# A Minibinder for a Hydrogenase Maturation Protease

The target was a hydrogenase maturation protease, or possibly one domain of it, from an Elusimicrobiota bacterium. Its binding site comprised two helical stretches and a neighboring run of loop. All structures and binding outcomes described here were computed, and none was measured.

Target sequence: MNVEPISIIKEFIKNKKVVFVGIGNTLKGDDGVGCFFVEELSKKIKNDNVNFINAGVCLENYLSKIVKLNPEIVIFVDAYRTKEVSAPYLLLNKDEIQNSTFSTHNISLSTIIEFLKKELYNTQFYVFAIKPKVFKLQQEICEETKKLVDTIIKGVLG

Starting binder, 65 residues: MKKLTKKEQKRLFKKYKKVYEIMAEEDKRYFKRLVKEGKAEEAFEMLEKLYKIGLKLFGKRFLEN

Computed backbone of the complex, before any changes:
């Protein structure tokens, strides 16, 4: 059960040291929405306590950077991995994450969080999951998804 | 990773046990399924990758018993 995700994110940005970590493949349309969100938000927040990492498909290469930033909050931003939920976005804490779609050679986000917790034991971890809308293979994020991201960002900044 | 005998699997599991214990439960179930399906090499490649990640984050002291 989620409290209003935008309100929670606004409060984190206002009061906490936050890092947003974009995940996904920008060469596969809306699969890149997490990276797109992080990039677009980074252009509009000028706050030294809010940091942005665009990890793409290589999250494991950025774990030391996340630890070095020593944040109070880590928000991974990613596309939904399941089609069972109808909400356009969700904010999930670490206990709500289900990582059932791992490919070979990929490490689950849940396991990554367990590793990070060994150094960041007071840090809270969240996933902000955005529902993709593209039904065709494209190299770009579709206009409907860009509009959704813009709406979310306006909410976060308002 | 090359084909692994049962003896080699036991040795590698002992080496990687701390990393295995850190894994989320879903990943532990996936590891066990791979071994049961005769894909032990793939399963232990996953543990080796996690071991290298652990070394980069924590140095050897974290992974030593």
């Amino acid at each position: 059960m989620n409290v209003e995700p935008i309100s929670i994110i606004k409060e984190f940005i206002k009061n906490k040291k936050v890092v947003f970590v974009g995940i996904g493949n920008t060469l596969k349309g809306d699969d890149g929405v997490g990276c797109f969100f992080v990039e677009e938000l980074s252009k509009k927040i000028k706050n030294d306590n809010v940091n942005f990492i665009n990890a793409g498909v290589c999250l494991e290469n950025y774990l030391s950077k996340i630890v070095k930033l020593n944040p109070e909050i880590v928000i991974f931003v990613d596309a939904y991995r399941t089609k069972e939920v109808s909400a356009p976005y969700l904010l999930l804490n670490k206990d709500e994450i289900q990582n059932s779609t791992f490919s070979t050679h990929n490490i689950s986000l849940s396991t990554i969080i367990e590793f990070l917790k060994k150094e960041l034991y007071n840090t809270q971890f969240y996933v902000f999951a955005i529902k993709p809308k593209v039904f065709k293979l494209q190299q770009e994020i579709c206009e409907e998804t860009k509009k959704l991201v813009d709406t979310i960002i306006k909410g976060v900044l308002g | 990773m090359k084909k692994l005998t049962k003896k080699e699997q036991k040795r590698l599991f002992k080496k990687y046990k701390k990393v295995y214990e850190i894994m989320a439960e879903e990943d532990k179930r996936y590891f066990k399924r791979l071994v049961k399906e005769g894909k032990a090499e793939e399963a232990f490649e996953m543990l080796e990758k996690l071991y290298k990640i652990g070394l980069k984050l924590f140095g050897k002291r974290f992974l030593e018993n």

The target's helical stretches ran from Glu60 to Val67 and from Ser110 to Glu119, and its loop residues lay between Gln98 and Ser108. Each design was compared with the parent sequence, the best binder found up to that point.

## Helices 2 and 3 of the binder

The first design, D27E/K49S, was predicted to diminish binding. In the parent, Asp27 of helix 2 hydrogen-bonded to the target's Ser108 and Thr111, while Lys49 of helix 3 formed a salt bridge with target Glu60 and contacted His105 and Ile107. The variant could not be placed reliably, so the two mutations' effects could not be separated.

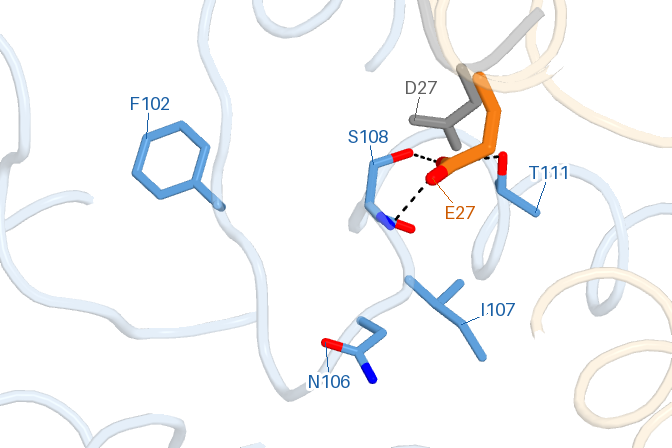
D27E near target Asn106, Ile107, Ser108 and Thr111, with the old side chain gray, the new one orange and target residues blue. Only one of the repeated predictions is pictured each time, with dashes for its possible hydrogen bonds; only those that persist from model to model count as bonds in the text.

Y30F/L57M left predicted binding essentially unchanged. Tyr30 had only grazed the target, and Phe30 made no lasting contact. Met57 lay against the target's Leu63 and Phe115 just as leucine had, suggesting that either nonpolar side chain suited this patch. The parent was retained.

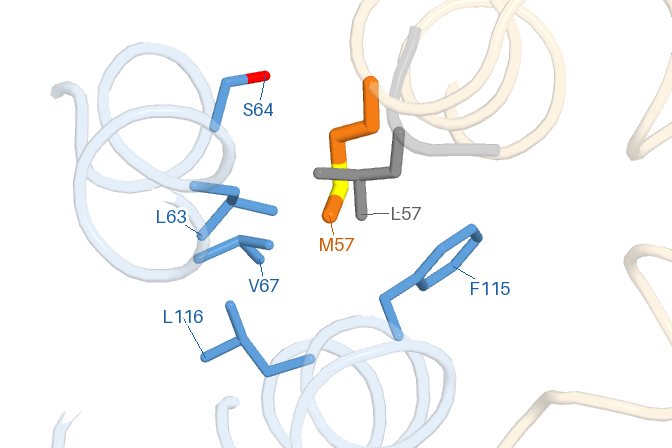
L57M beside target Leu63, Val67 and Phe115.

With K49T/G54A, the binder became more likely to bind, by the model. Thr49 gave up lysine's salt bridge and backbone hydrogen bond but still rested on target Ile107, so those polar contacts appeared dispensable. Ala54 added a methyl group against target Phe115, and alanine also favors a helix more than glycine does. This design became the parent.

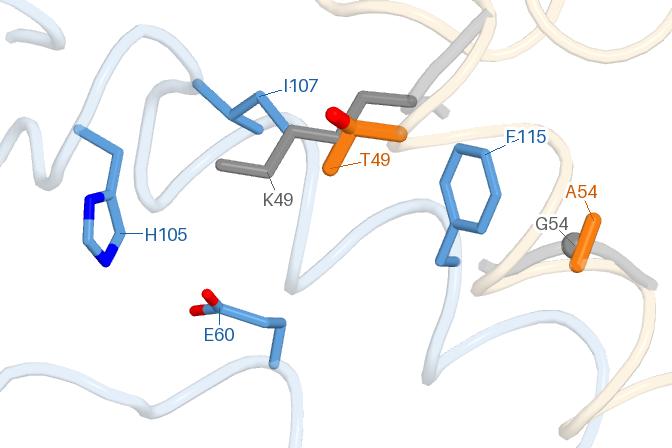
K49T and G54A with target Glu60, His105, Ile107 and Phe115.

M23T/A54V was predicted to diminish binding. Thr23, in the binder's loop, settled against target Thr111, and Val54 still met Phe115. However, binder Ile22 lost contact with target Glu114, and binder Leu50 with Thr111. The branched valine may have crowded the interface, although it was not tested alone.

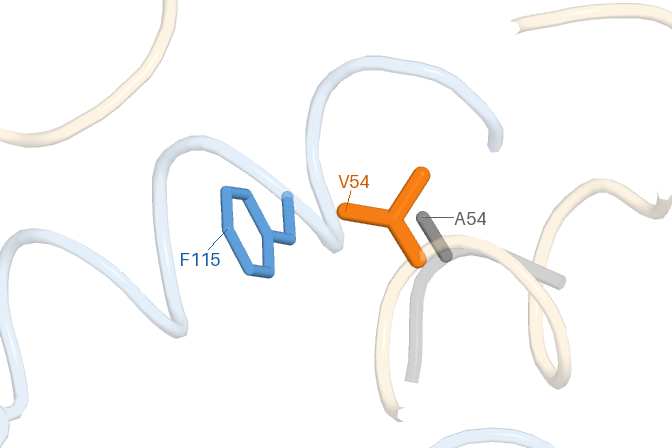
A54V next to target Phe115.

## The binder's loop and its neighbors

M23L/E26Q also made binding less likely, by the model. Leu23 and Gln26 packed against the target's Thr111 and Ser108, respectively, where their predecessors had hardly reached the surface. Meanwhile, binder Thr49 came away from target Ile107, a loss that may have outweighed those gains.

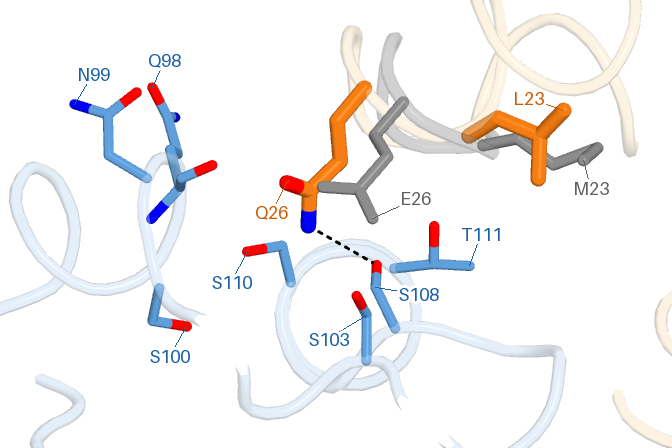
E26Q and M23L near target Gln98, Asn99, Ser108 and Thr111.

Predicted binding fell with D27E/L50F. The longer Glu27 hydrogen-bonded to the target's Asn99 and Ser108 but gave up aspartate's bonds to Thr111 and the Ser108 backbone. Phe50 kept target Thr111 and Phe115 but lost Ile107. Neighboring contacts shifted too, suggesting that the larger side chains had disturbed the fit.

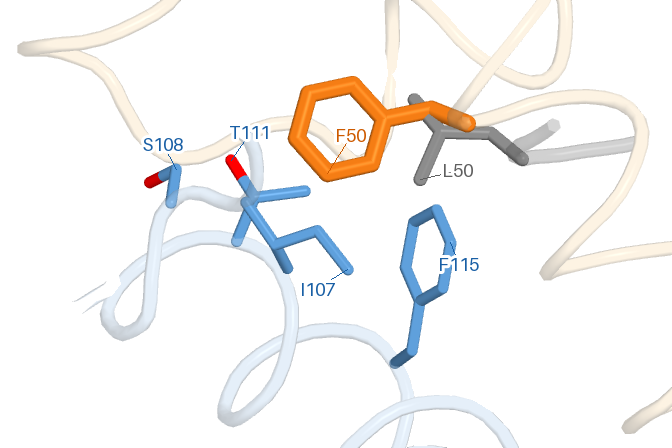
L50F among target Ile107, Ser108, Thr111 and Phe115.

The A24S/T49Q design was less likely to bind, by the model. Ser24 preserved alanine's backbone hydrogen bond to target Thr111 and added bonds to Ser108 and Thr111. Gln49, however, only brushed target Ile107, where threonine had packed, making it the more plausible liability.

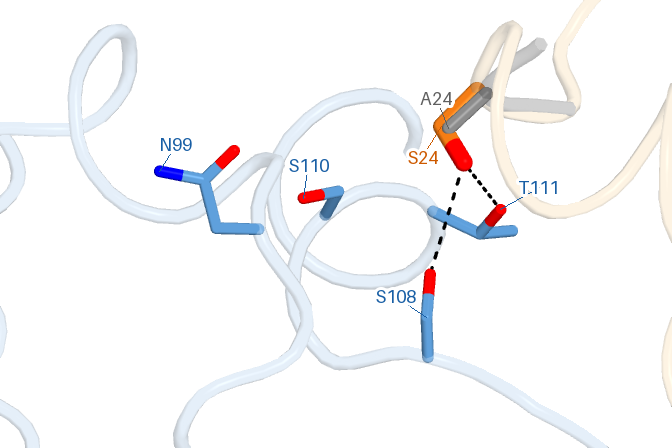
A24S with target Asn99, Ser108, Ser110 and Thr111.

E26M/A43G/K56Q was predicted to boost binding and was carried forward. Binder positions 26 and 56 remained marginal to the interface, and position 43 stayed clear of it. New packing appeared elsewhere, between binder Met23 and target Thr111 and between binder Ile53 and target Leu63. The binder may have seated more closely, but no single mutation could be credited.

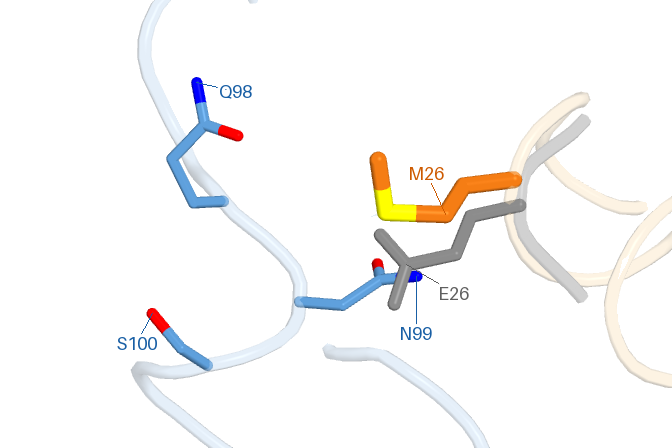
E26M near target Gln98, Asn99 and Ser100.

A24S/L50S sharply diminished predicted binding. Ser24 again added a hydrogen bond to target Thr111. Ser50 retained target Phe115 but lacked leucine's reach to Ile107 and Thr111, and binder Ile53 separated from target Leu63. In this parent, the lost packing apparently went uncompensated.

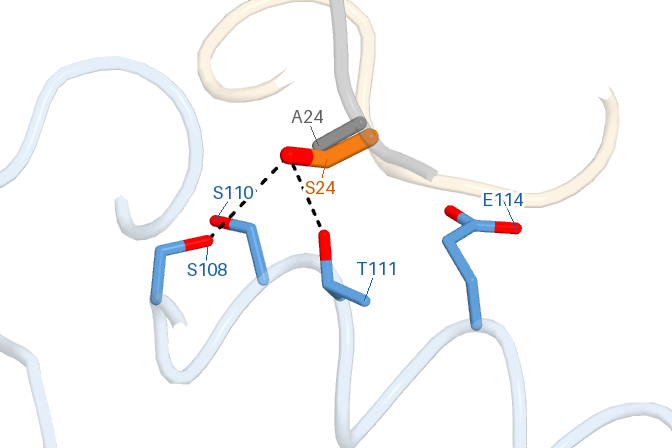
A24S beside target Ser108, Ser110, Thr111 and Glu114.

After A24H/M26L, the binder was much less likely to bind, by the model, and no dependable complex emerged. Ala24 had nestled against the target's Ser110 and Thr111, whereas Met26 had been peripheral. A histidine ring was probably too bulky for so close an approach.

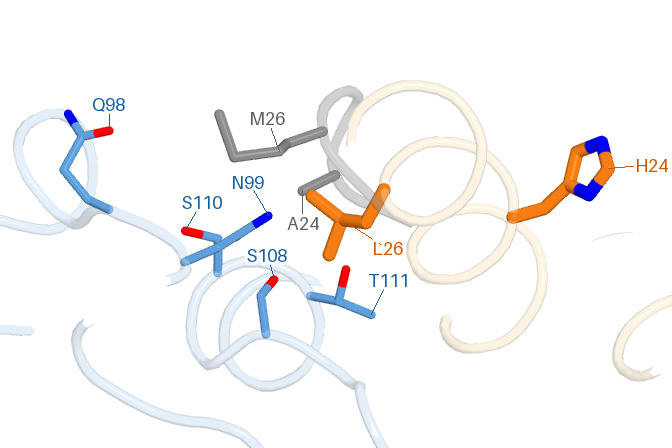
A24H and M26L laid onto the parent's pose, near target Gln98, Ser108, Ser110 and Thr111.

M23L/M26N was likewise predicted to diminish binding greatly. Asn26 gained a hydrogen bond to target Asn99, but Leu23 largely lost methionine's packing on Thr111, and binder Ile53 left target Leu63. A bond at the rim seemed a poor exchange for that packing.

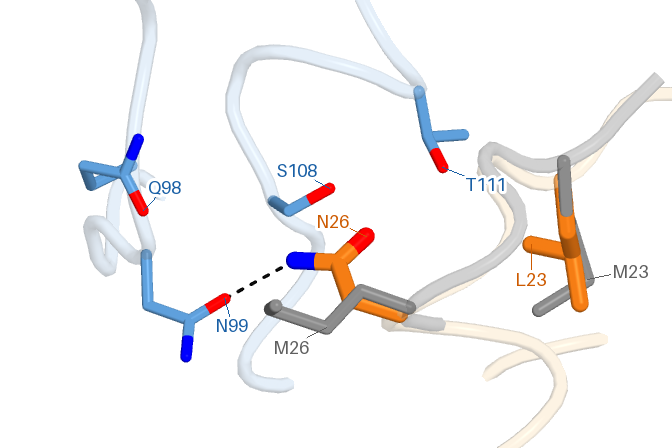
M26N and M23L with target Gln98, Asn99, Ser108 and Thr111.

V19P/A24S boosted predicted binding and became the parent. Ser24 kept alanine's contacts and added hydrogen bonds to the target's Ser108 and Thr111, a natural role for a small hydroxyl among other hydroxyls. Pro19, in helix 1, touched target Phe115 less than valine had, so any benefit from it was not evident in its contacts. Since A24S had also appeared in unsuccessful designs, its companion mutations evidently mattered.

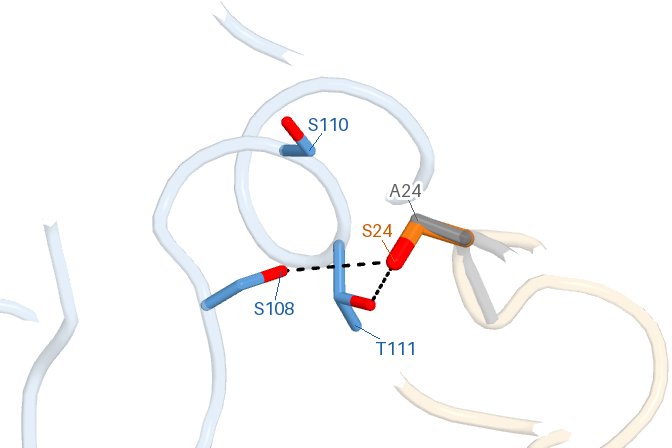
A24S against target Ser108, Ser110 and Thr111.

## Around the target's helices

For I53Y/F58H, the model predicted a steep drop in binding. In helix 3, Tyr53 kept the target's Glu60 and Leu63 but traded Phe115 for Ile112. His58 hydrogen-bonded to target Glu119 and the Phe115 backbone, yet lost phenylalanine's packing on Phe115. Both mutations thus gave up nonpolar contact with the same residue, a likely reason for the decline.

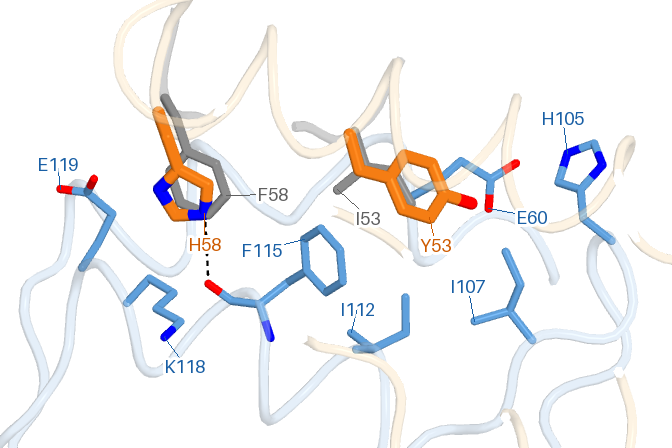
I53Y and F58H among target Glu60, Ile112, Phe115, Lys118 and Glu119.

P19K/D27M/F58Y made binding far less likely, by the model, and left the binder's position uncertain. Methionine could not reproduce the side-chain hydrogen bonds from Asp27 to target Ser108 and Thr111. That was a plausible cause, although the lysine and tyrosine, both introduced near target Phe115, could have contributed.

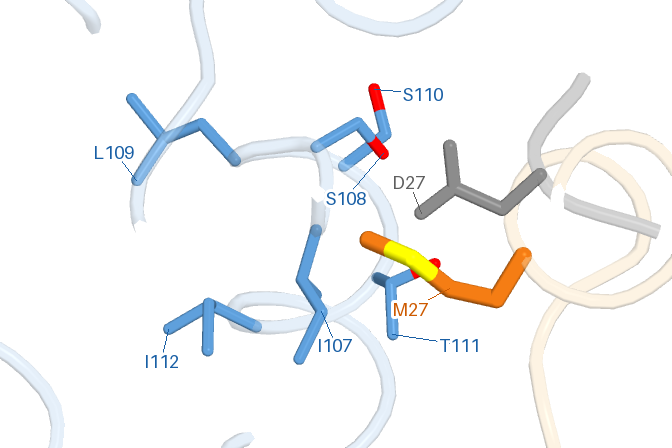
D27M laid onto the parent's pose, near target Ile107, Ser108, Ser110 and Thr111.

R29K/Q56K was predicted to diminish binding. Binder position 29 stayed off the target, and Lys56, like glutamine, only skimmed the target's Asn61 and Ser64, though it no longer brushed Glu60. These small differences did not explain the result.

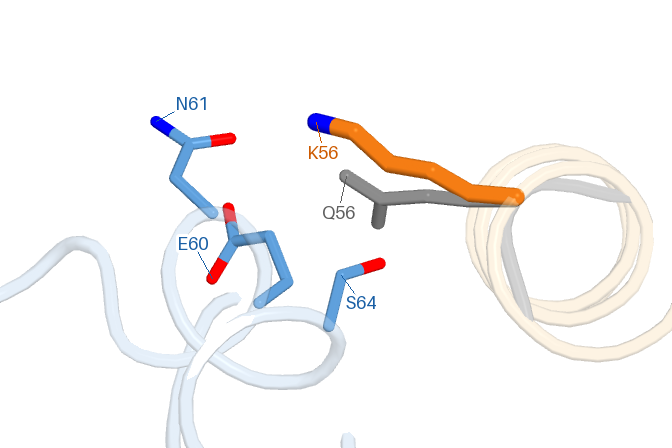
Q56K near target Glu60, Asn61 and Ser64.

With P19V/Q56K, predicted binding fell a long way. Both restored residues made only glancing contacts, but binder Met23 lost target Thr111 and binder Ile53 lost target Leu63. The decline exceeded that of the previous design, which shared Q56K, suggesting that Pro19 helped, perhaps by shaping the backbone ahead of the loop.

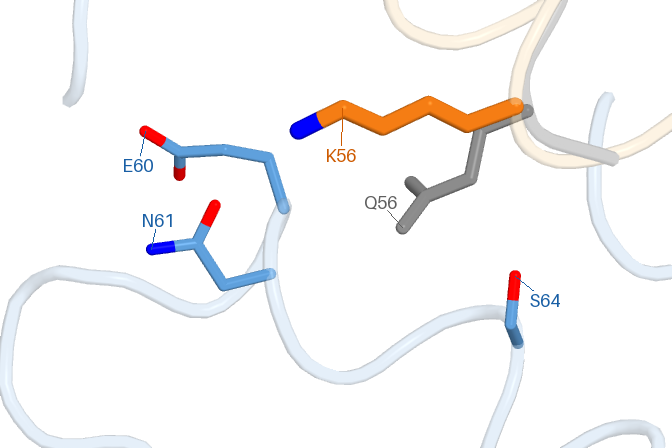
Q56K alongside target Glu60, Asn61 and Ser64.

M26K/L50S was more likely to bind, by the model, and replaced the parent. Lys26 remained peripheral, and Ser50 again kept only target Phe115. This time, new hydrogen bonds joined the binder's Glu45 backbone and Thr49 to target Asn106, and binder Gln56 to the Glu60 backbone. The smaller residue may have let helix 3 settle differently, but its earlier showing indicated that any benefit depended on the surrounding sequence.

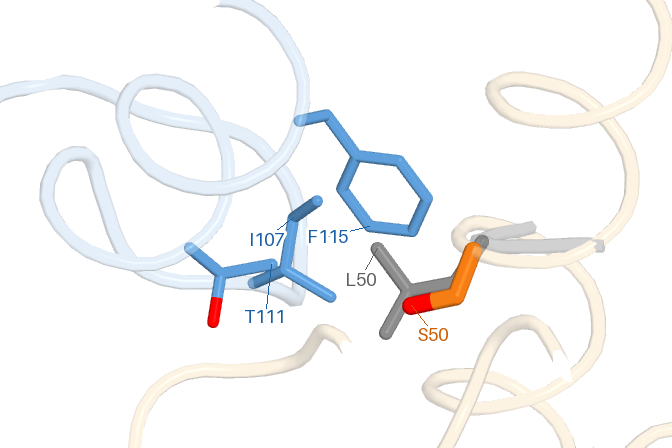
L50S with target Ile107, Thr111 and Phe115.

I22R/S24P/E45Q was predicted to diminish binding severely, and no trustworthy arrangement was found. Ile22 had rested on the target's Glu114, Phe115 and Lys118, and arginine brought a charge to that packing position. Proline lacked both the hydroxyl and the backbone NH that serine could offer target Thr111. Glu45 had bonded through its backbone, making E45Q the least obvious cause.

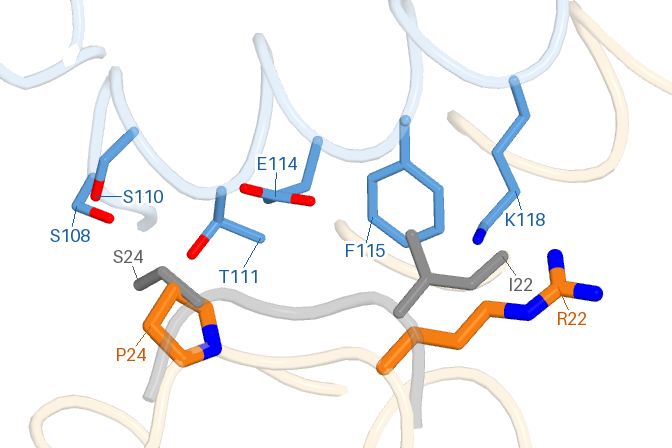
S24P and I22R near target Ser110, Thr111, Glu114, Phe115 and Lys118.

## What the target favored

The best design was the one produced by M26K/L50S. It differed from the start by V19P/A24S/E26K/A43G/K49T/L50S/G54A/K56Q, had a confidently modelled interface and was predicted to bind far better.

Final binder: MKKLTKKEQKRLFKKYKKPYEIMSEKDKRYFKRLVKEGKAEEGFEMLETSYKIALQLFGKRFLEN

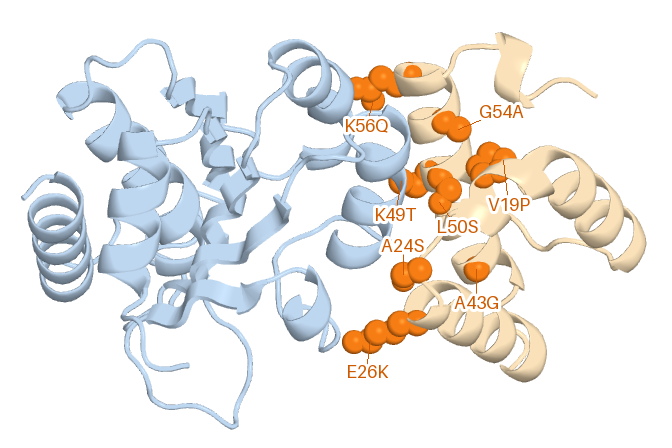
The final complex, with the target pale blue, the binder pale orange and side chains that differ from the start as orange spheres.

The predictions favored nonpolar side chains around the target's Phe115 and Leu63, supplied by binder Ile22, Ile53, Phe58 and leucine or methionine at 57. Against the target's Ser108, Ser110 and Thr111, they favored short hydrogen-bonding residues, the binder's Ser24 and Asp27, with Met23 packed alongside. Binder Thr49 suited target Asn106 and Ile107, and binder Gln56 suited the polar groups around target Glu60 and Ser64. Proline was preferred at binder position 19 and alanine at 54, while serine at 50 succeeded only in the later background.

Because mutations came in groups, these preferences remained inferences. The predictions argued against a ring at binder position 24, a longer side chain at 27, a charge at 22, and gaining hydrogen bonds at the expense of packing on the target's Phe115 or Leu63.